# Shaping a minibinder against a DUF433 protein

The target, a DUF433 domain-containing protein from Acidimicrobiales: MERITIDPKVMGGVPCLRGLRIPVATVVNMIAGGMTPEQVVDELPPLELDDVRAALRYAADAVADREIPLQPAG

The starting 79-residue minibinder: SVSERFARRVRAALLFARDNRDIHRAAGEPVPEGVLRLLRRAELYHANLPELIGRLSDAEMERSIADFRRAPSELARSQ

A model of the two together, with the target as the first chain:
Amino acid sequence: MERITIDPKVMGGVPCLRGLRIPVATVVNMIAGGMTPEQVVDELPPLELDDVRAALRYAADAVADREIPLQPAG
Amino acid sequence: SVSERFARRVRAALLFARDNRDIHRAAGEPVPEGVLRLLRRAELYHANLPELIGRLSDAEMERSIADFRRAPSELARSQ
Repeated sequence: MERITIDPKVMGGVPCLRGLRIPVATVVNMIAGGMTPEQVVDELPPLELDDVRAALRYAADAVADREIPLQPAG
Repeated sequence: SVSERFARRVRAALLFARDNRDIHRAAGEPVPEGVLRLLRRAELYHANLPELIGRLSDAEMERSIADFRRAPSELARSQ
């Protein structure tokens, strides 16, 4: 499923959902802020539930492939 | 509750608009005017959220939810 798109012409090439100007990071931040996937879709009607899942999967994969040099503040 | 959905909608709009602004700026691109309008409105509502919840009727909050939902949807689809 090609739900994550990276296009230099769209928001400077950050990962977005289906070519929409909705960054993966924004979806992740909404979830981190306490929204359910259903609420995220309700707030951003072009999204589908599978888009939220894809965004979370992409973020998890991206973190798994990177060093995270910062330690938690607490 | 309608007030919980209203608060959540305002926070969602604020987060969307801030990220959009910041990403455009990082790319060296002009920030679309629609993003700046949404950001100013979302910041105003967020800053006054307890007062607005205490003052607005459920119907007024529902209307605001719909209005805040429309702008990000339009911006997400912009060509």

The target site combines helical residues, including Thr26, Asn29, Met30, Asp42 and Glu43, with loops bearing Met11, Arg21 to Pro23, Met35 and Leu44 to Pro46. The binder meets it with helices 1 and 3. All structures and effects on binding here are computed estimates, not measurements.

Each candidate is made from the best design so far and compared with it. Mutations always name binder residues.

## 1. Arg9Lys and Leu15Lys

In helix 1, Arg9 forms a salt bridge with target Glu43, and Leu15 rests against target Thr26, Asn29 and Met30. Does changing both to lysine damage the interface?

Yes, predicted binding suffers, and the pair is dropped. The candidate cannot be placed reliably. A charge beside Met30 may be costly, but neither mutation is tested alone.

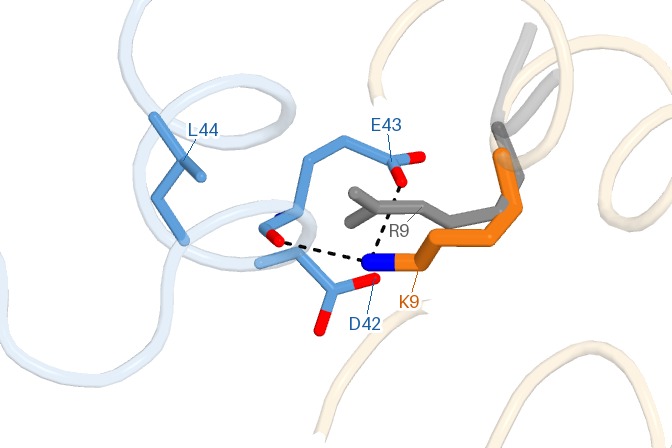
Arg9Lys near target Asp42, Glu43 and Leu44, with the old side chain gray, the new one orange and target residues blue. In every panel, a dashed line is a polar contact in that particular model; the text goes by what most predictions agree on, which may be fewer bonds.

## 2. Ser73Phe

Ser73, in helix 3, touches target Pro45. Is Ser73Phe affinity-enhancing, affinity-reducing or neutral?

It is predicted to be roughly neutral, so serine stays. The ring meets target Pro46, but Arg77 loses that contact and Arg69 loses its salt bridge to target Asp42. Gains and losses may cancel.

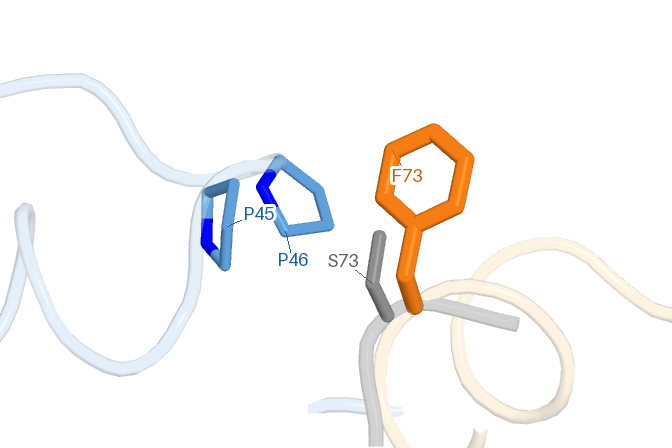
Ser73Phe beside target Pro45 and Pro46.

## 3. Phe16Pro

Phe16, in helix 1, lies against target Leu44. Does Phe16Pro enhance binding?

No, predicted binding falls sharply, and Phe16 stays. No dependable pose emerges. Proline removes the aromatic ring and lacks a backbone amide hydrogen, so it probably disturbs the helix too.

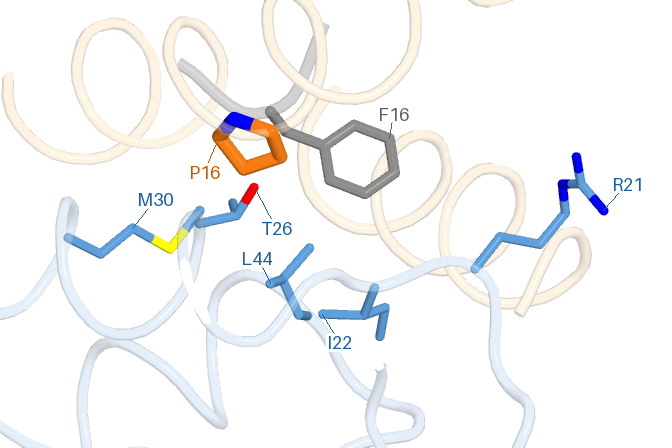
Phe16Pro, laid onto the earlier design's pose, near target Ile22, Thr26, Met30 and Leu44.

## 4. Phe16Ile

Does replacing Phe16, the contact to target Leu44, with isoleucine harm the interface?

Yes, binding is expected to suffer greatly, and the mutation is discarded. The binder's placement is again uncertain. Isoleucine is hydrophobic, but its shorter, branched shape probably cannot fill the ring's space.

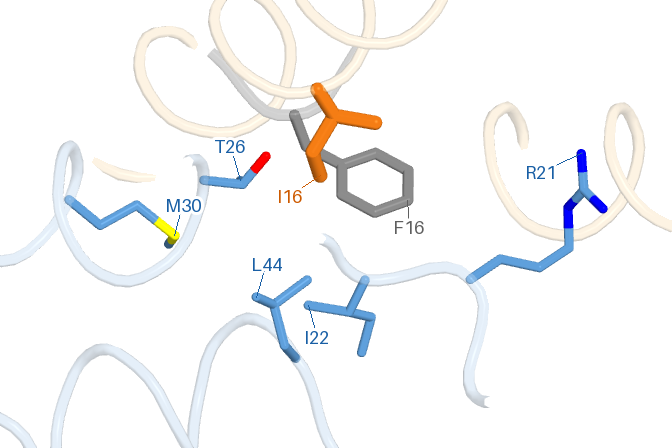
Phe16Ile among target Ile22, Thr26, Met30 and Leu44.

## 5. Arg8Met and Asn20Arg

In helix 1, Arg8 leans on target Met35 and Gln39, and Asn20 on target Met11. Do Arg8Met and Asn20Arg together raise affinity, lower it or leave it alone?

They lower predicted affinity severely and are dropped. No reliable complex emerges. One mutation removes a positive charge near the target's acidic residues and the other adds one near target Arg21, so either could be responsible.

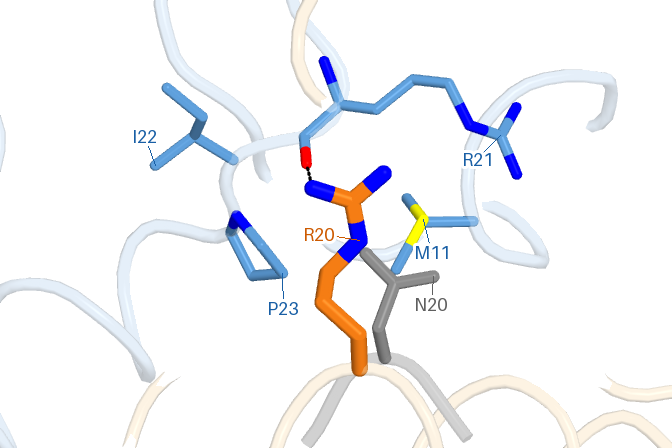
Asn20Arg near target Met11, Arg21, Ile22 and Pro23.

## 6. Pro72Ile

Pro72, in helix 3, only grazes target Leu44. Does Pro72Ile strengthen binding?

Yes, the predicted gain is large, and this becomes the best design so far. Ile72 settles against target Leu44 and Pro45, and Gln79 gains a backbone hydrogen bond to target Arg21. Arg9 loses its hydrogen bond to target Glu43, and Arg69 its salt bridge to target Asp42. Better hydrophobic contact and a helix relieved of proline probably outweigh those losses.

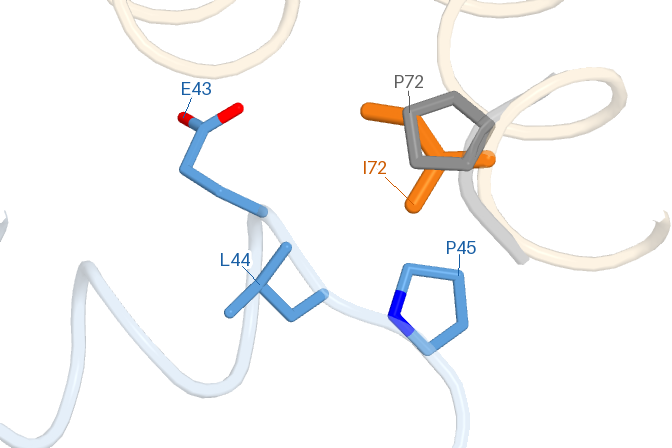
Pro72Ile beside target Glu43, Leu44 and Pro45.

## 7. Leu15Ile

Leu15 now touches target Thr26 and Met30. Does Leu15Ile damage the interface?

No, it likely benefits binding and is carried forward. Ile15 keeps the Met30 contact but leaves Thr26, while Asp19 gains a hydrogen bond to target Asn29. Moving the side chain's branch may let the neighboring polar groups fit better.

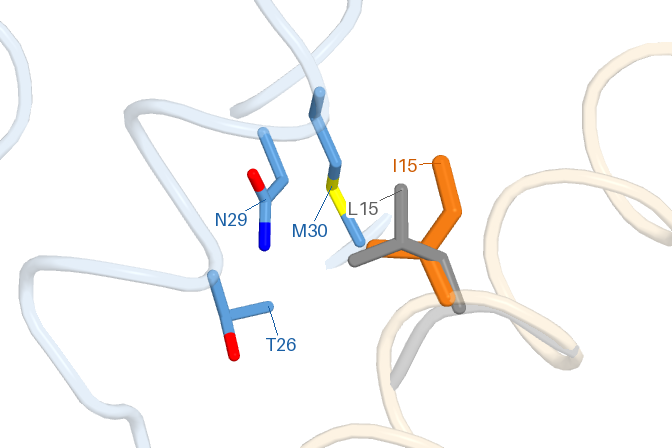
Leu15Ile facing target Thr26, Asn29 and Met30.

## 8. Phe16Leu

Phe16 still contacts target Leu44. How would you classify Phe16Leu: enhancing, reducing or neutral?

It reduces predicted affinity, so phenylalanine remains. Leu16 meets target Ile22 and Thr26 instead. Arg69 gains a hydrogen bond to target Asp42's backbone, but Ser73 leaves target Pro45. Leucine may imitate the ring better than isoleucine does while still underfilling its space.

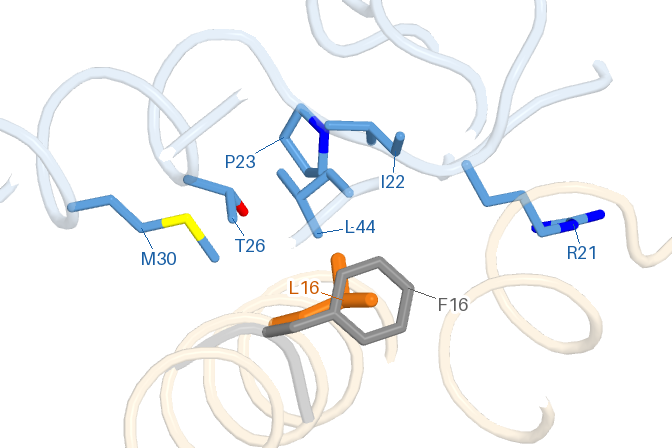
Phe16Leu among target Ile22, Thr26, Met30 and Leu44.

## 9. Phe16Asp

Does putting aspartate in place of Phe16, against target Leu44, improve binding?

No, computed binding is much weaker, and the mutation is rejected. There is no trustworthy pose. A small charged group probably pays to shed its water here while covering little hydrophobic surface.

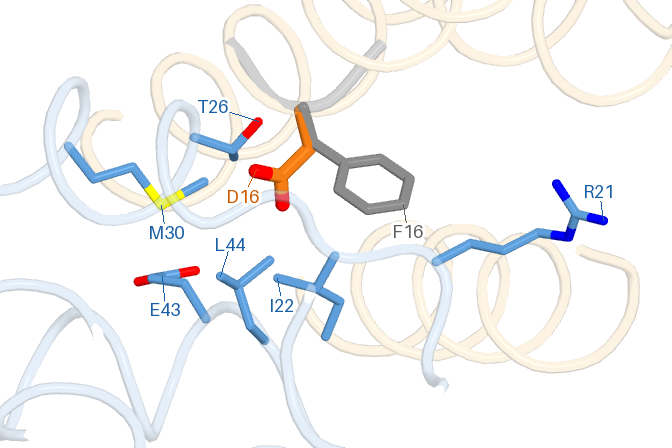
Phe16Asp, laid onto the earlier design's pose, near target Ile22, Thr26, Met30 and Leu44.

## 10. Arg8Ala and Arg11Tyr

Arg8 touches target Met35 and Gln39 and now forms a salt bridge with Glu43. Arg11, also in helix 1, hydrogen-bonds to target Gly33's backbone. Do Arg8Ala and Arg11Tyr hurt the interface?

Yes, predicted binding suffers badly, and neither is kept. Ala8 scarcely reaches Glu43, and Tyr11 lies against Gly33 and Met35 without the hydrogen bond. Arg9 regains a hydrogen bond to Glu43's backbone. Losing Arg8's reach and charge is a plausible cause, though Arg11Tyr may contribute.

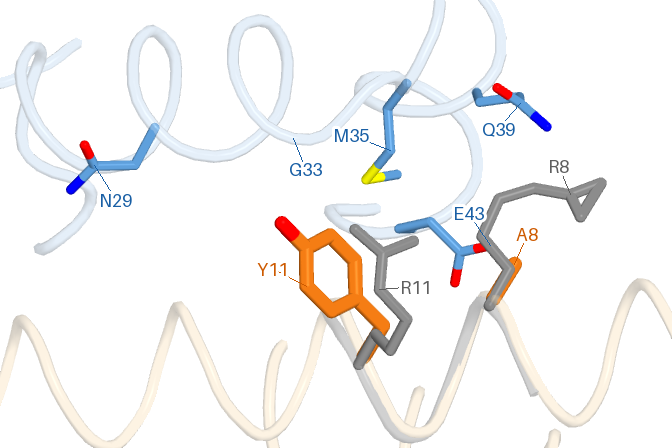
Arg8Ala and Arg11Tyr near target Gly33, Met35, Gln39 and Glu43.

## 11. Leu75Gly

Leu75, in helix 3, just brushes target Arg21. Does Leu75Gly move affinity up, down or not at all?

Predicted affinity goes down, so leucine stays. Gly75 is equally peripheral, while Arg9 gains a salt bridge to target Asp42 and His24 a hydrogen bond to target Arg21. These contacts do not explain the decline, but flexible glycine may loosen the helix.

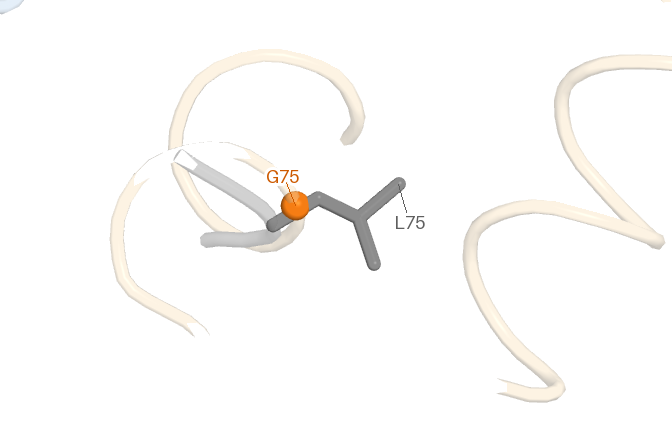
Leu75Gly, with no target residue close enough to be drawn.

## 12. Ala12Tyr and Ile72Arg

Ala12, in helix 1, sits against target Glu43, and Ile72 against target Leu44. Do Ala12Tyr and Ile72Arg enhance binding?

No, the predicted loss is large, and both are discarded. The candidate has no convincing placement. Tyrosine may overcrowd a tight spot, and arginine brings charge to a hydrophobic contact, but their effects cannot be separated.

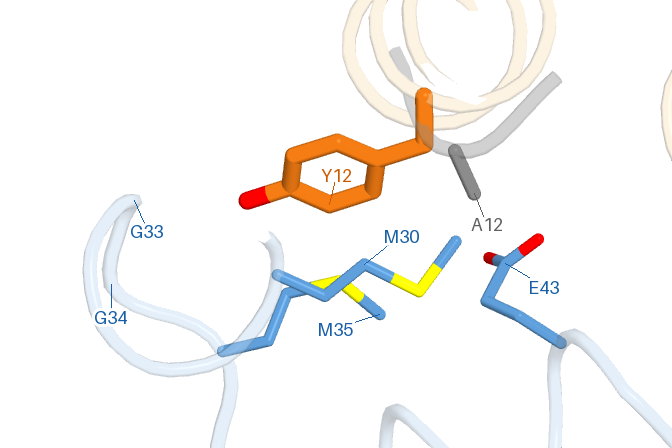
Ala12Tyr near target Met30, Gly33, Met35 and Glu43.

## 13. Arg9Lys and Asn20Gln

Arg9 forms a salt bridge with target Glu43 and a hydrogen bond to target Asp42's backbone, while Asn20 touches target Met11. Do Arg9Lys and Asn20Gln damage the interface?

No, binding likely improves, and both are carried forward. Lys9 keeps the salt bridge and shifts its hydrogen bond to Glu43's backbone. Gln20 keeps the Met11 contact and hydrogen-bonds to target Arg21's backbone. Ile15 also reaches target Asn29, and Arg69 bonds to Asp42's backbone.

Glutamine's extra length may help, though neither mutation can claim the credit alone. Since lysine is tolerated at position 9 here, Leu15Lys becomes the likelier cause of the first candidate's decline.

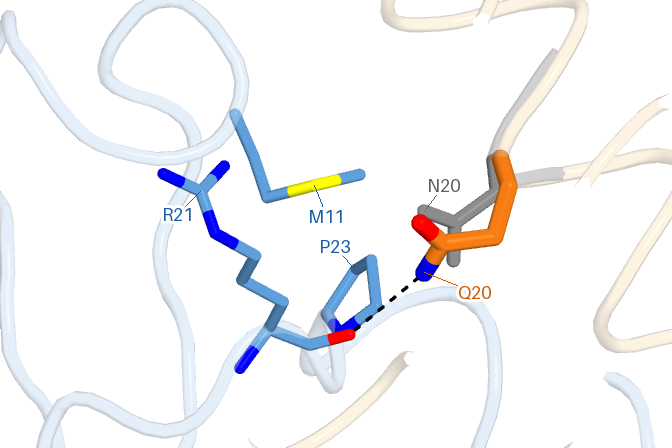
Asn20Gln beside target Met11, Arg21 and Pro23.

## 14. Ile15Trp

Ile15 contacts target Asn29 and Met30. Is Ile15Trp favorable, unfavorable or neutral for affinity?

It is predicted to be unfavorable, and isoleucine stays. Trp15 touches the same residues, but Ala12 loses target Met30 and Phe16 loses target Thr26. The bulky ring probably props helix 1 away from the surface.

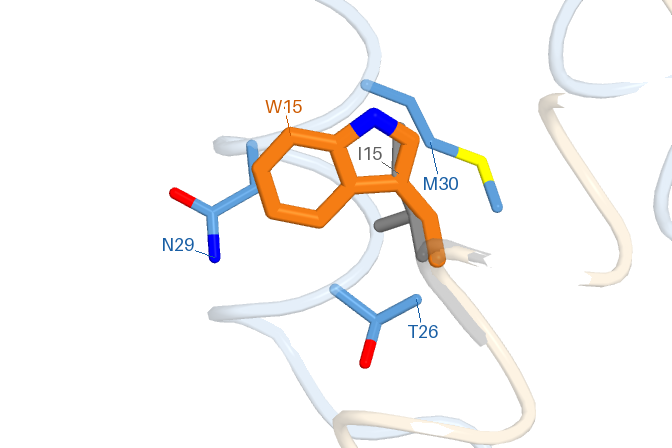
Ile15Trp facing target Thr26, Asn29 and Met30.

## 15. Arg8Glu and Asp19Leu

Arg8 touches target Met35 and Gln39 and pairs with Glu43. Asp19, in helix 1, hydrogen-bonds to target Thr26 and Asn29. Do Arg8Glu and Asp19Leu tighten binding?

No, modelled binding weakens greatly, and the pair is dropped. Glu8 still touches Met35 but brings negative charge close to Glu43. Leu19 contacts target Ala25, Thr26 and Asn29 without hydrogen bonds. Ala12, Ile15 and Ser78 also lose contacts. Charge repulsion and the missing bonds could both matter.

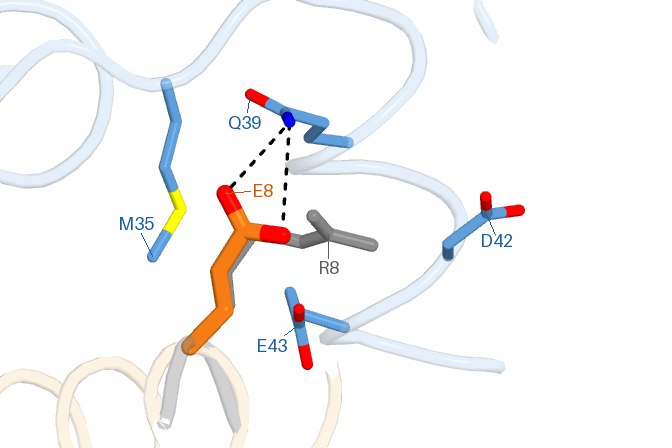
Arg8Glu near target Met35, Gln39, Asp42 and Glu43.

## 16. Phe16Leu and Gln20Leu

Phe16 now rests on target Thr26, while Gln20 touches target Met11 and bonds to target Arg21's backbone. Does changing both to leucine impair the interface?

Yes, binding likely suffers, and neither is kept. Leu16 still meets Thr26, and Leu20 contacts target Met11 and Pro23 but cannot make the hydrogen bond. Lys9 sits closer against target Glu43, while Ile15 leaves target Asn29. Phe16Leu alone was already unfavorable, so the share of Gln20Leu is unclear.

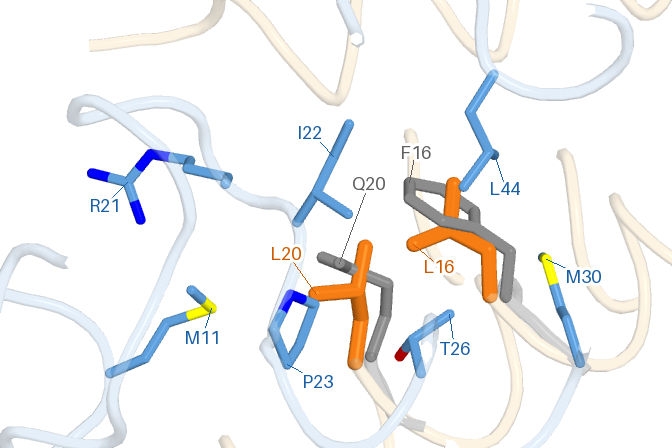
Phe16Leu and Gln20Leu near target Met11, Arg21, Pro23 and Thr26.

## The resulting design

The best overall is candidate 13, which carries Arg9Lys, Leu15Ile, Asn20Gln and Pro72Ile. Its interface is confidently modelled, and it is predicted to bind far better than the starting design.

Its sequence: SVSERFARKVRAALIFARDQRDIHRAAGEPVPEGVLRLLRRAELYHANLPELIGRLSDAEMERSIADFRRAISELARSQ

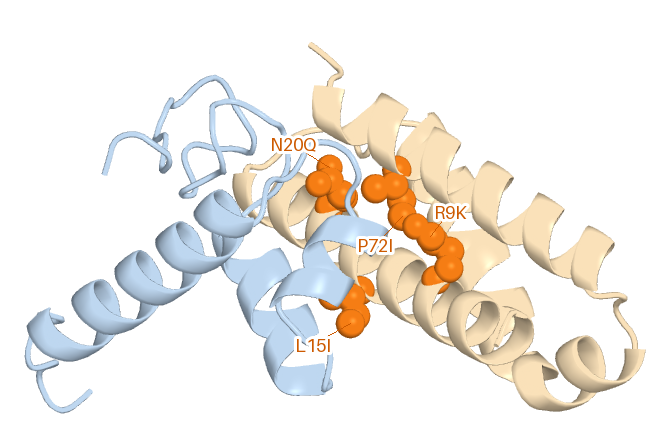
The final complex, with the target pale blue, the binder pale orange and side chains that differ from the start as orange spheres.

## What this target wants

Along helix 1, the predictions favor positive side chains at binder positions 8 and 9, facing target Glu43. Near target Met30 they favor a small residue at 12 and a medium hydrophobic one, preferably isoleucine, at 15. Phenylalanine outperforms every replacement tried at 16. Hydrogen bonds come from Asp19 to target Thr26 and Asn29, and from Gln20 to target Arg21's backbone. The preferences at 8, 9, 12, 19 and 20 rest on paired mutations and are less certain. Ile23 and His24 cover target Met11 but were never varied.

In helix 3, the predictions favor isoleucine over proline at 72, perhaps partly for the helix's sake, since it is not among the final model's main contacts. Arg69 pairs with target Asp42, Ser73 and Arg77 meet target Pro45 and Pro46, and the binder's tail holds target Arg21 through backbone hydrogen bonds.

The predictions argue against proline at 16 or 72, glycine at 75, tryptophan at 15 and aspartate at 16. More tentatively, they discourage bulk at 12, charge at 15 or 72, and giving up the positive charge at 8.